# Fitting a nanobody to a Streptomyces peptidoglycan-binding protein

A binder at this site had to cover exposed tryptophan and leucine side chains while accommodating the charged and polar groups among them, which are costly to strip of water. The target was a Streptomyces peptidoglycan-binding protein, possibly a single domain of it. All structures and outcomes here were computed, with each design judged at its predicted interface, and none was measured.

Target: MPPSPASPTAPADEPTLRRHDSGPQVVDLQRRLAQLGLWTLPQRGRFDQHLDEAVQWFQAKYGVRGDPPGVYGPATRRRLESLTS

Starting nanobody: QVQLQESGGGLVQPGGSLRLSCAASGFTVNDYTMGWFRQAPGKEREFVAASRWSYGITNYADSVKGRFTISTDNAKNTVYLQMNSLNSGDTAVYYCAAHKEIRPPMSISSNYDYWGQGTQVTVSS

Predicted starting complex, target first:
Amino acid sequence: MPPSPASPTAPADEPTLRRHDSGPQVVDLQRRLAQLGLWTLPQRGRFDQHLDEAVQWFQAKYGVRGDPPGVYGPATRRRLESLTS
Amino acid sequence: QVQLQESGGGLVQPGGSLRLSCAASGFTVNDYTMGWFRQAPGKEREFVAASRWSYGITNYADSVKGRFTISTDNAKNTVYLQMNSLNSGDTAVYYCAAHKEIRPPMSISSNYDYWGQGTQVTVSS
């Protein structure tokens, strides 16, 4: 088994994600947006122009305020996580 | 009868600027998704910029972000592409495109129902 988290993610480990970021937290964002029908592309963990747009669509559709358009910040994360599993 | 007419293309030196226009008829640009795409010789058509102003959503290809700006003049029902800091990689035929439905992402050309005939932009060194 590859190493897995031994403990829950710390509350302060909720990074803002934005265009050009990559990694497993971007995969999680893609997966959650897919649950809402806002991501239909491969979940390759790259925050490209398409994901930037998908975040903008989410923010607009669900009335998220407090984060820049296309940026997955605390307000956007909170709303998305409340609607997905 | 939706129609799109691009204009404003031409020959420009590297580092220069150019503004493209896309005059629309048969619909209100603010109620549609409007996009700019481009195609260089021997290459596939690629996304440049798009916006759905009624939803406050705008997107740019990485290669043009920070240099190009998509905007609208609702009184003229016209979409613009302001292109700054042009380089040889920007040489292409530029196309305006539109569709009414909400079809994310705006960056996929097959999501667009209506297309202009294109305007040539040439950046000579």
């Amino acid at each position: 088994m590859p190493p897995s988290p031994a403990s829950p993610t710390a509350p302060a480990d909720e990074p803002t994600l934005r265009r050009h970021d990559s990694g497993p937290q971007v995969v999680d964002l893609q997966r959650r947006l897919a649950q809402l029908g806002l991501w239909t592309l491969p979940q390759r963990g790259r925050f490209d122009q398409h994901l930037d747009e998908a975040v903008q669509w989410f923010q607009a559709k669900y009335g998220v305020r407090g984060d820049p358009p296309g940026v997955y910040g605390p307000a956007t994360r909170r709303r998305l996580e409340s609607l997905t599993s | 009868q939706v129609q799109l007419q691009e204009s404003g293309g031409g020959l420009v030196q590297p580092g220069g600027s150019l503004r493209l226009s896309c005059a629309a008829s048969g619909f209100t640009v603010n109620d549609y998704t409007m996009g700019w795409f481009r195609q260089a010789p021997g290459k596939e058509r690629e996304f440049v910029a798009a916006s759905r102003w009624s939803y406050g959503i705008t997107n740019y290809a990485d290669s043009v972000k920070g240099r190009f700006t998509i905007s609208t003049d609702n009184a003229k029902n016209t979409v613009y592409l302001q292109m700054n800091s042009l380089n040889s990689g920007d040489t292409a035929v530029y196309y305006c495109a539109a569709h009414k439905e909400i079809r994310p992402p705006m960056s996929i050309s097959s999501n667009y129902d209506y297309w202009g005939q294109g305007t040539q932009v040439t950046v000579s060194s």

Numbering is sequential along each chain and follows no antibody scheme. Each variant was compared with its parent, the best design up to that point.

Variant 1 put asparagine in place of the binder's Ile57 and valine in place of Pro104. Both old residues lay against the target's Trp57, and Ile57 also touched target Gln56. This binder was predicted to grip far worse. No reliable pose emerged, perhaps because nonpolar cover or proline's rigidity was lost.

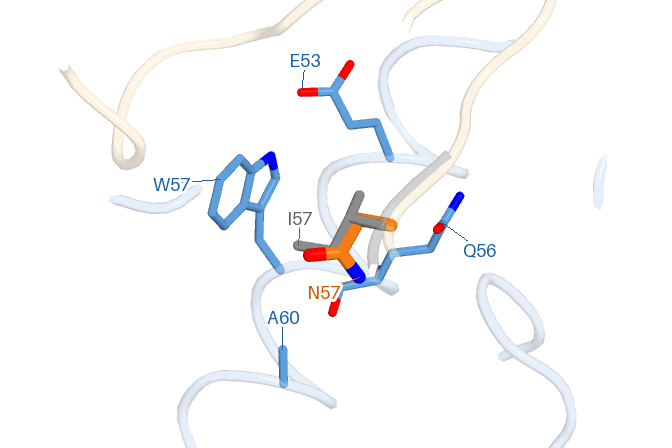
Asparagine (orange) in place of Ile57 (gray), laid onto the parent's pose, with target Gln56 and Trp57 in blue. These views use one predicted model apiece and draw its polar contacts as dashes; the text counts only contacts that most of the models share.

Variant 2 had valine in place of Ile102, serine in place of Met106 and valine in place of Ile108. The first two had rested on the target's Trp57, Met106 also met target Glu53, and Ile108 grazed target His50. The changes seemed to hurt predicted binding badly. The pose became uncertain, possibly because three shorter side chains left too little packing.

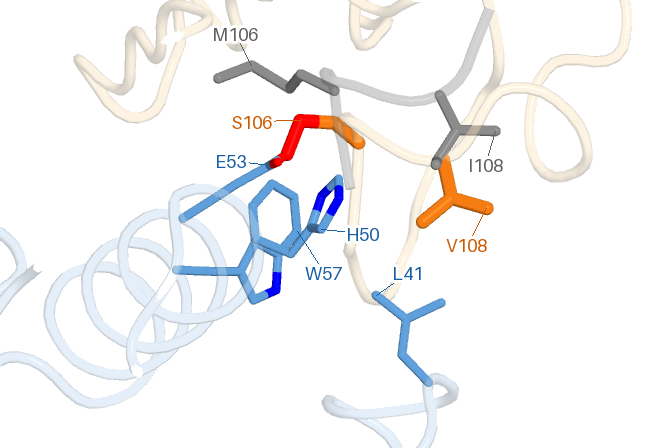
Serine in place of Met106 and valine in place of Ile108, with target His50, Glu53 and Trp57.

Variant 3 placed aspartate at Ile102, which touched the target's Trp57, and tyrosine at Ser107, which hydrogen-bonded to target His50. Predicted binding improved, and this became the parent. Asp102 found no steady partner, while Tyr107 lay against target Leu41, His50 and Glu53. The ring's broader coverage plausibly helped, though neither change was tested alone.

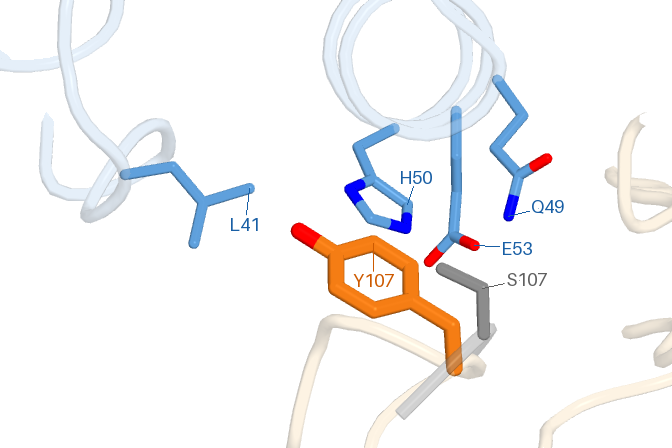
Tyrosine in place of Ser107, with target Leu41, His50 and Glu53.

Variant 4 had only tryptophan in place of Tyr107, the ring against the target's Leu41, His50 and Glu53. Modelling estimated that this boosted binding, and it was kept. Trp107 packed on Leu41 and His50 and hydrogen-bonded to the latter, suggesting that a ring with a donor suited this patch. The binder's Pro104 also reached target Leu38, and its Asp102 engaged target Lys61.

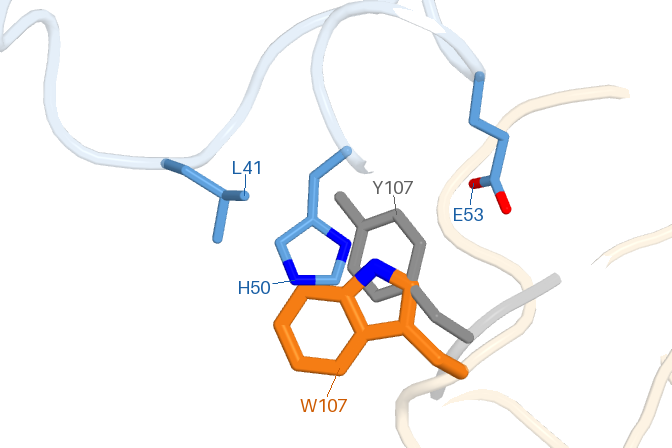
Tryptophan in place of Tyr107, with target Leu41, His50 and Glu53.

Variant 5 had serine in place of both Tyr55 and Pro105, and tyrosine in place of Met106. On the target, Tyr55 had covered Trp57, Ala60 and Lys61, Pro105 had brushed Thr40 and Glu53, and Met106 had met Glu53 and Trp57. Against the parent, the prediction was far worse. No dependable pose remained, and removing the broad ring at 55 was one possible cause.

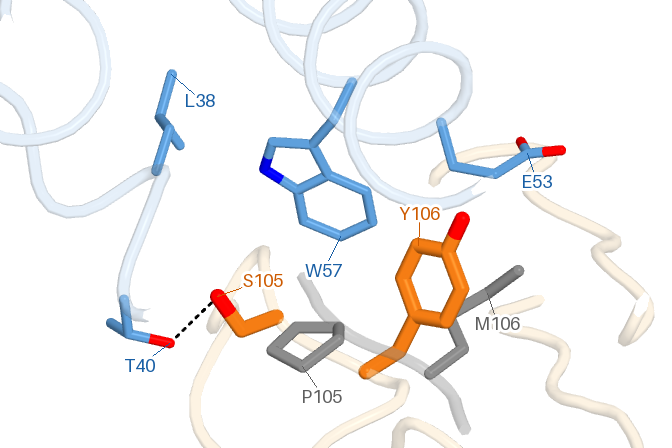
Tyrosine in place of Met106 and serine in place of Pro105, with target Thr40, Glu53 and Trp57.

Variant 6 put glutamate in place of Asp102, which had a salt bridge and a backbone hydrogen bond with the target's Lys61. The predicted grip was much weaker. Glu102 held no lasting contact. With charge unchanged, the extra methylene probably misplaced the carboxylate.

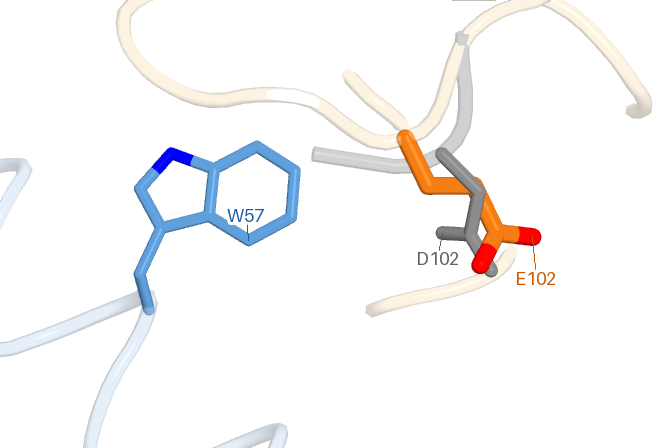
Glutamate in place of Asp102, with the parent laid onto the new pose and target Trp57 drawn.

Variant 7 had serine in place of Thr33, which grazed the target's Trp57, and histidine in place of Pro105, which brushed target Thr40 and Glu53. The pair seemed to help modelled binding and was carried forward. Ser33 stayed marginal, but His105 packed on target Trp39 and Leu41 and hydrogen-bonded to Thr40. Its backbone also bonded to Glu53, plausibly through the amide hydrogen that proline lacks.

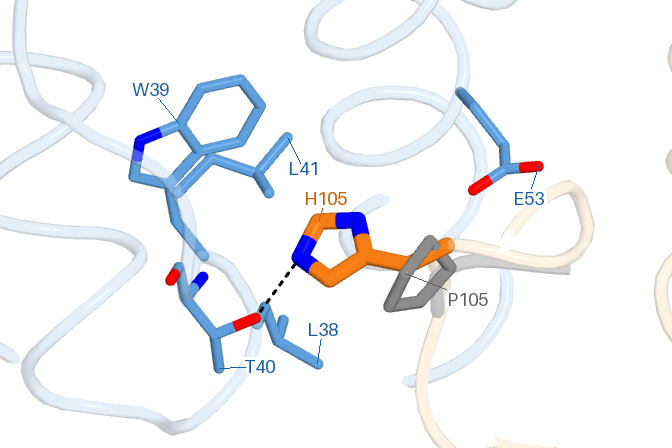
Histidine in place of Pro105, with target Trp39, Thr40, Leu41 and Glu53.

Variant 8 put proline in place of His105 and serine in place of Met106. Both old backbones bonded to the target's Glu53, with His105 lying along target residues 39 to 41 and Met106 on target Trp57. Predicted binding deteriorated sharply, leaving no trustworthy pose. Earlier parents had tolerated Pro105, so suspicion fell on the small serine.

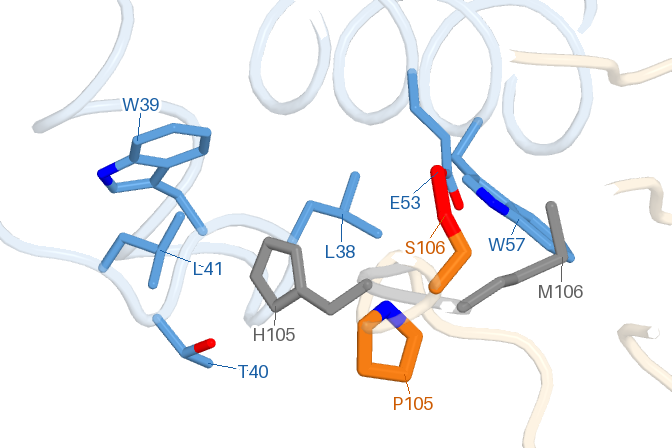
Proline in place of His105 and serine in place of Met106, with target Thr40, Glu53 and Trp57.

Variant 9 had leucine in place of Pro104, which nestled among the target's Leu38, Glu53, Ala54 and Trp57, and tryptophan in place of Met106, which met Glu53 and Trp57. Modelling estimated greatly diminished binding. The complex could not be placed confidently, and either larger residue may have crowded the site.

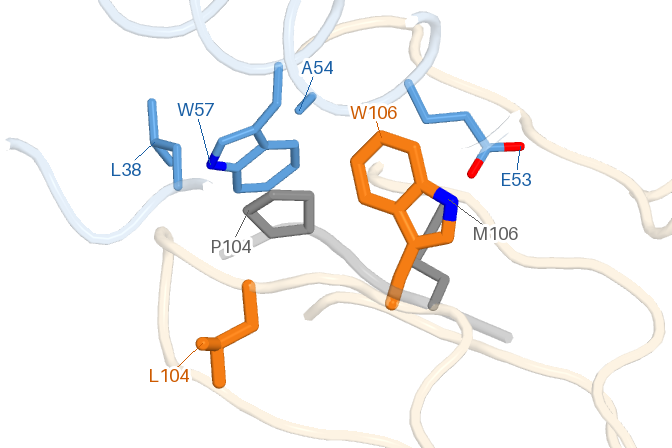
Leucine in place of Pro104 and tryptophan in place of Met106, with target Leu38, Glu53, Ala54 and Trp57.

Variant 10 had glycine in place of His105, phenylalanine in place of Met106 and tyrosine in place of Trp107. On the target, these had contacted residues 39 to 41, Trp57, and Leu41 and His50 respectively, and all touched Glu53. The prediction came out better, making this the parent. Gly105 and Phe106 kept the backbone bonds to Glu53, Phe106 packed on Glu53 and Trp57, and Tyr107 on target Gln49 and His50. The binder's Ile108 reached Leu41, and its Asn59 switched from Glu53 to target Gln56. Glycine's flexibility may have helped the rings settle, but no change was isolated.

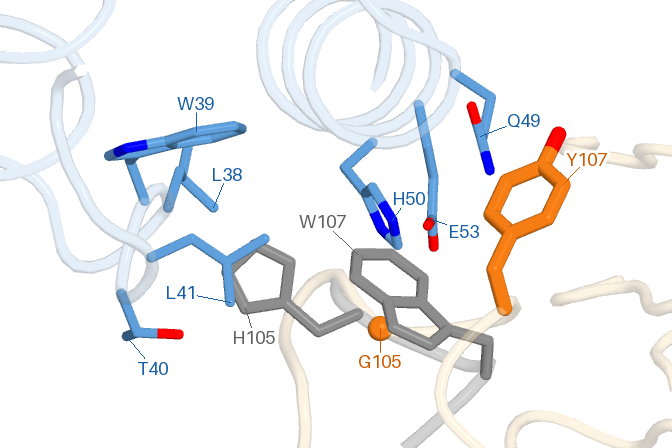
Glycine in place of His105 and tyrosine in place of Trp107, with target Leu41, Gln49, His50 and Glu53.

Variant 11 put serine in place of Asn59, which hydrogen-bonded to the target's Gln56, and tyrosine in place of Arg103, which skimmed target Gly37, Thr40 and Trp57. This binder was expected to hold far less well. Both new residues made only glancing contact, and the binder's Pro104 left target Glu53 and Ala54. Serine was probably too short to keep the hydrogen bond.

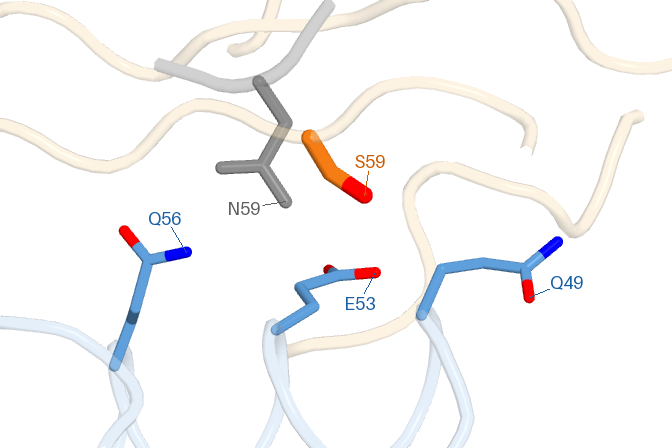
Serine in place of Asn59, with target Gln49, Glu53 and Gln56.

Variant 12 had leucine in place of Ile57, which rested on the target's Gln56, Trp57 and Ala60. This seemed to damage predicted binding severely. Leu57 missed Ala60, and the binder's Asn59 lost its bond to Gln56. Since the two residues are isomers, the position of the branch apparently mattered.

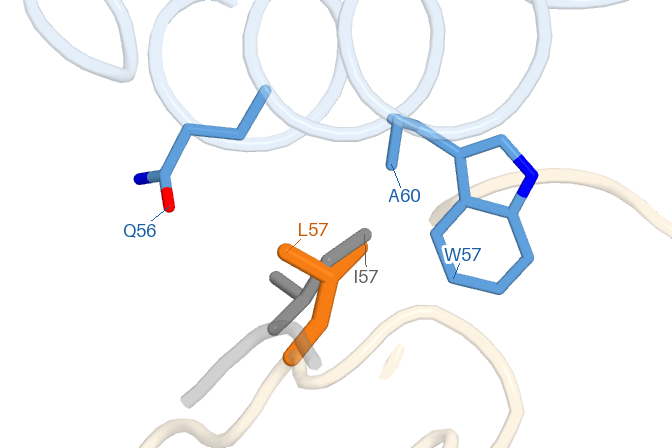
Leucine in place of Ile57, with target Gln56, Trp57 and Ala60.

Variant 13 had phenylalanine in place of Asp102, leucine in place of Tyr107 and serine in place of Asn111. Asp102 had paired with the target's Lys61, Tyr107 had covered target Gln49 and His50, and Asn111 had no regular partner. Computed binding fell steeply. Phe102 lay on target Trp57, Leu107 kept tyrosine's partners and added target Glu53, and Ser111 stayed free. The new packing seemingly could not replace the salt bridge or the ring at 107.

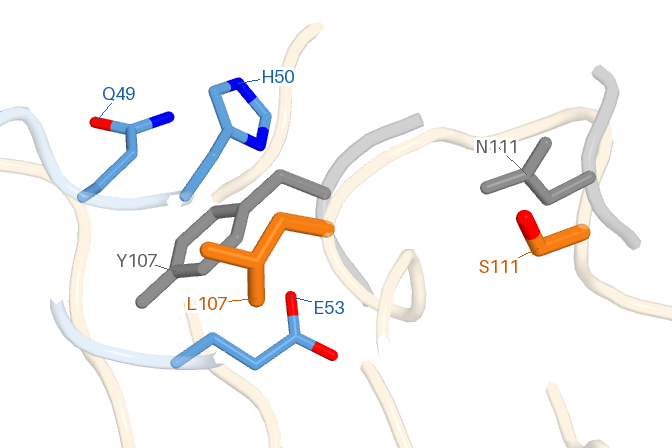
Leucine in place of Tyr107 and serine in place of Asn111, with target Gln49, His50 and Glu53.

Variant 14 had arginine in place of Tyr55, threonine in place of Pro104 and tyrosine in place of Gly105. The first two had packed on and around the target's Trp57, while Gly105's backbone bonded to target Glu53. Modelling estimated a large loss of binding. No convincing pose was found, perhaps because two nonpolar contacts turned polar together.

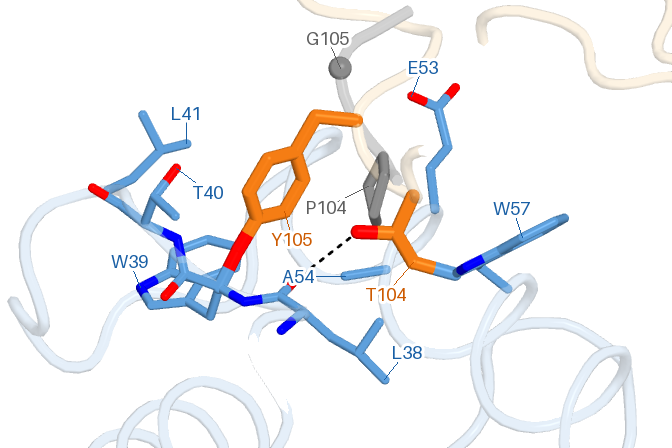
Threonine in place of Pro104 and tyrosine in place of Gly105, with target Leu38, Glu53 and Trp57.

Variant 15 put phenylalanine in place of Asp102, the partner of the target's Lys61, and histidine in place of Arg103, which skimmed target Gly37, Thr40 and Trp57. Relative to the parent, it was predicted to be far worse. The pose was unresolved, although phenylalanine could not have kept the salt bridge.

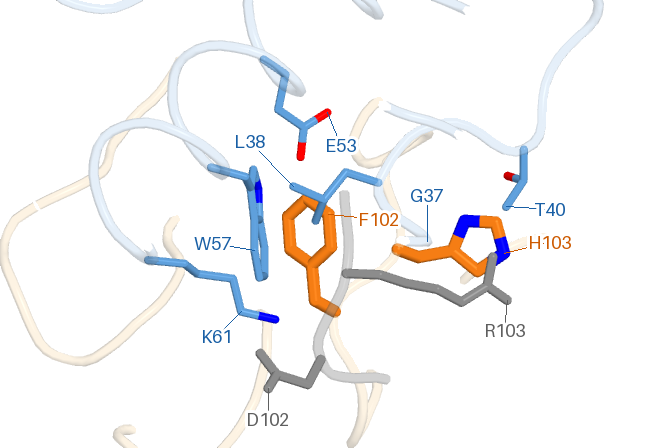
Phenylalanine in place of Asp102 and histidine in place of Arg103, laid onto the parent's pose, with target Trp57 and Lys61.

Variant 16 had serine in place of Asp102, which paired with the target's Lys61, and leucine in place of Phe106, which lay on target Glu53 and Trp57. The modelled grip was much poorer. The pose shifted, with Leu106 keeping the same partners and Ser102 touching Trp57 and making a backbone bond to Lys61. Losing the charge, the ring or both probably loosened the fit.

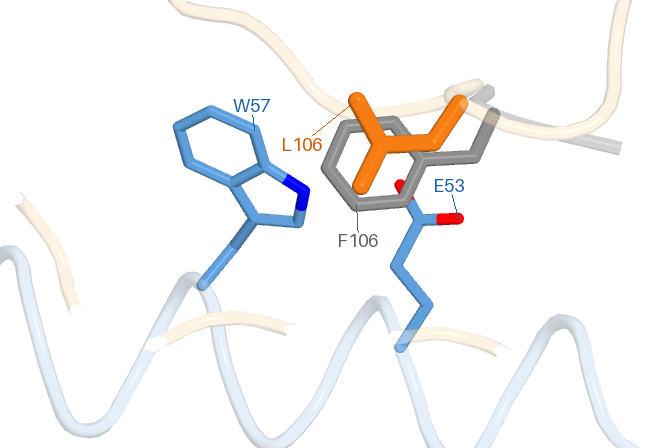
Leucine in place of Phe106, with target Glu53 and Trp57.

Variant 17 put valine in place of Ile57, which touched the target's Gln56, Trp57 and Ala60, and phenylalanine in place of Tyr107, which covered target Gln49 and His50. The pair seemed to weaken predicted binding greatly. Phe107 kept its partners, but Val57 reached only Gln56. The shorter side chain was the likelier cause, though the missing hydroxyl may have contributed.

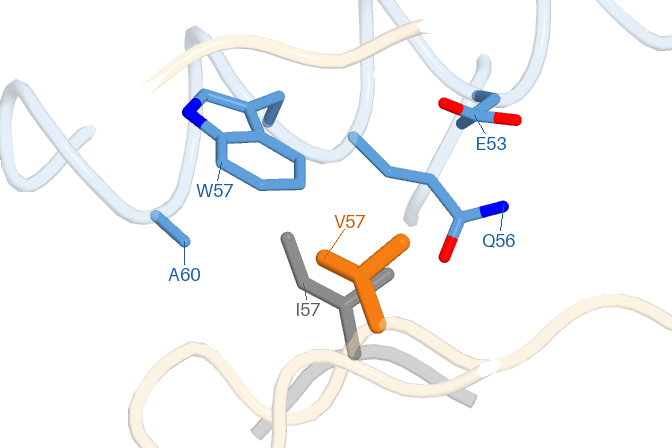
Valine in place of Ile57, with target Gln56, Trp57 and Ala60.

Variant 10 was the best design overall, predicted to bind far better than the start and with a confidently modelled interface. It carried Ser33, Asp102, Gly105, Phe106 and Tyr107.

Final nanobody: QVQLQESGGGLVQPGGSLRLSCAASGFTVNDYSMGWFRQAPGKEREFVAASRWSYGITNYADSVKGRFTISTDNAKNTVYLQMNSLNSGDTAVYYCAAHKEDRPGFYISSNYDYWGQGTQVTVSS

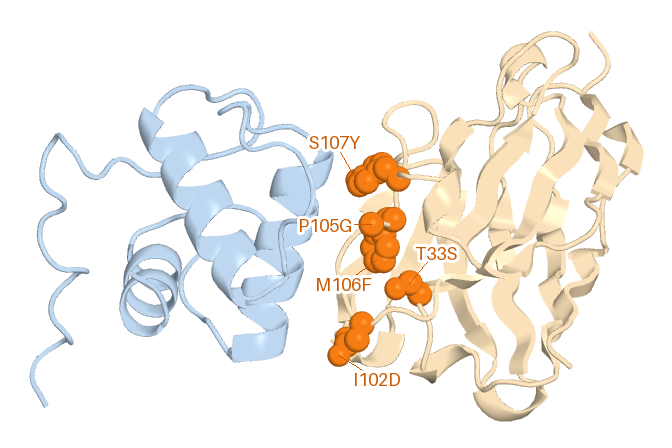
The final complex, with the target pale blue, the binder pale orange and side chains that differ from the start as orange spheres.

The predictions favored enclosing the target's Trp57 with the binder's Arg52, Tyr55, Ile57, Pro104 and Phe106. Around that core, they favored backbone hydrogen bonds from binder positions 105 and 106 to target Glu53, tyrosine or tryptophan at 107 against target His50, Asn59 reaching target Gln56, and aspartate at 102 for target Lys61.

They most clearly disfavored leucine at binder position 57 and glutamate at 102, each tested alone. Replacing Tyr55 or Pro104, or putting serine at 106, also fared badly, though always alongside other changes. This target appeared to want side chains of the right length and shape, since matching charge or hydrophobicity alone did not preserve predicted binding.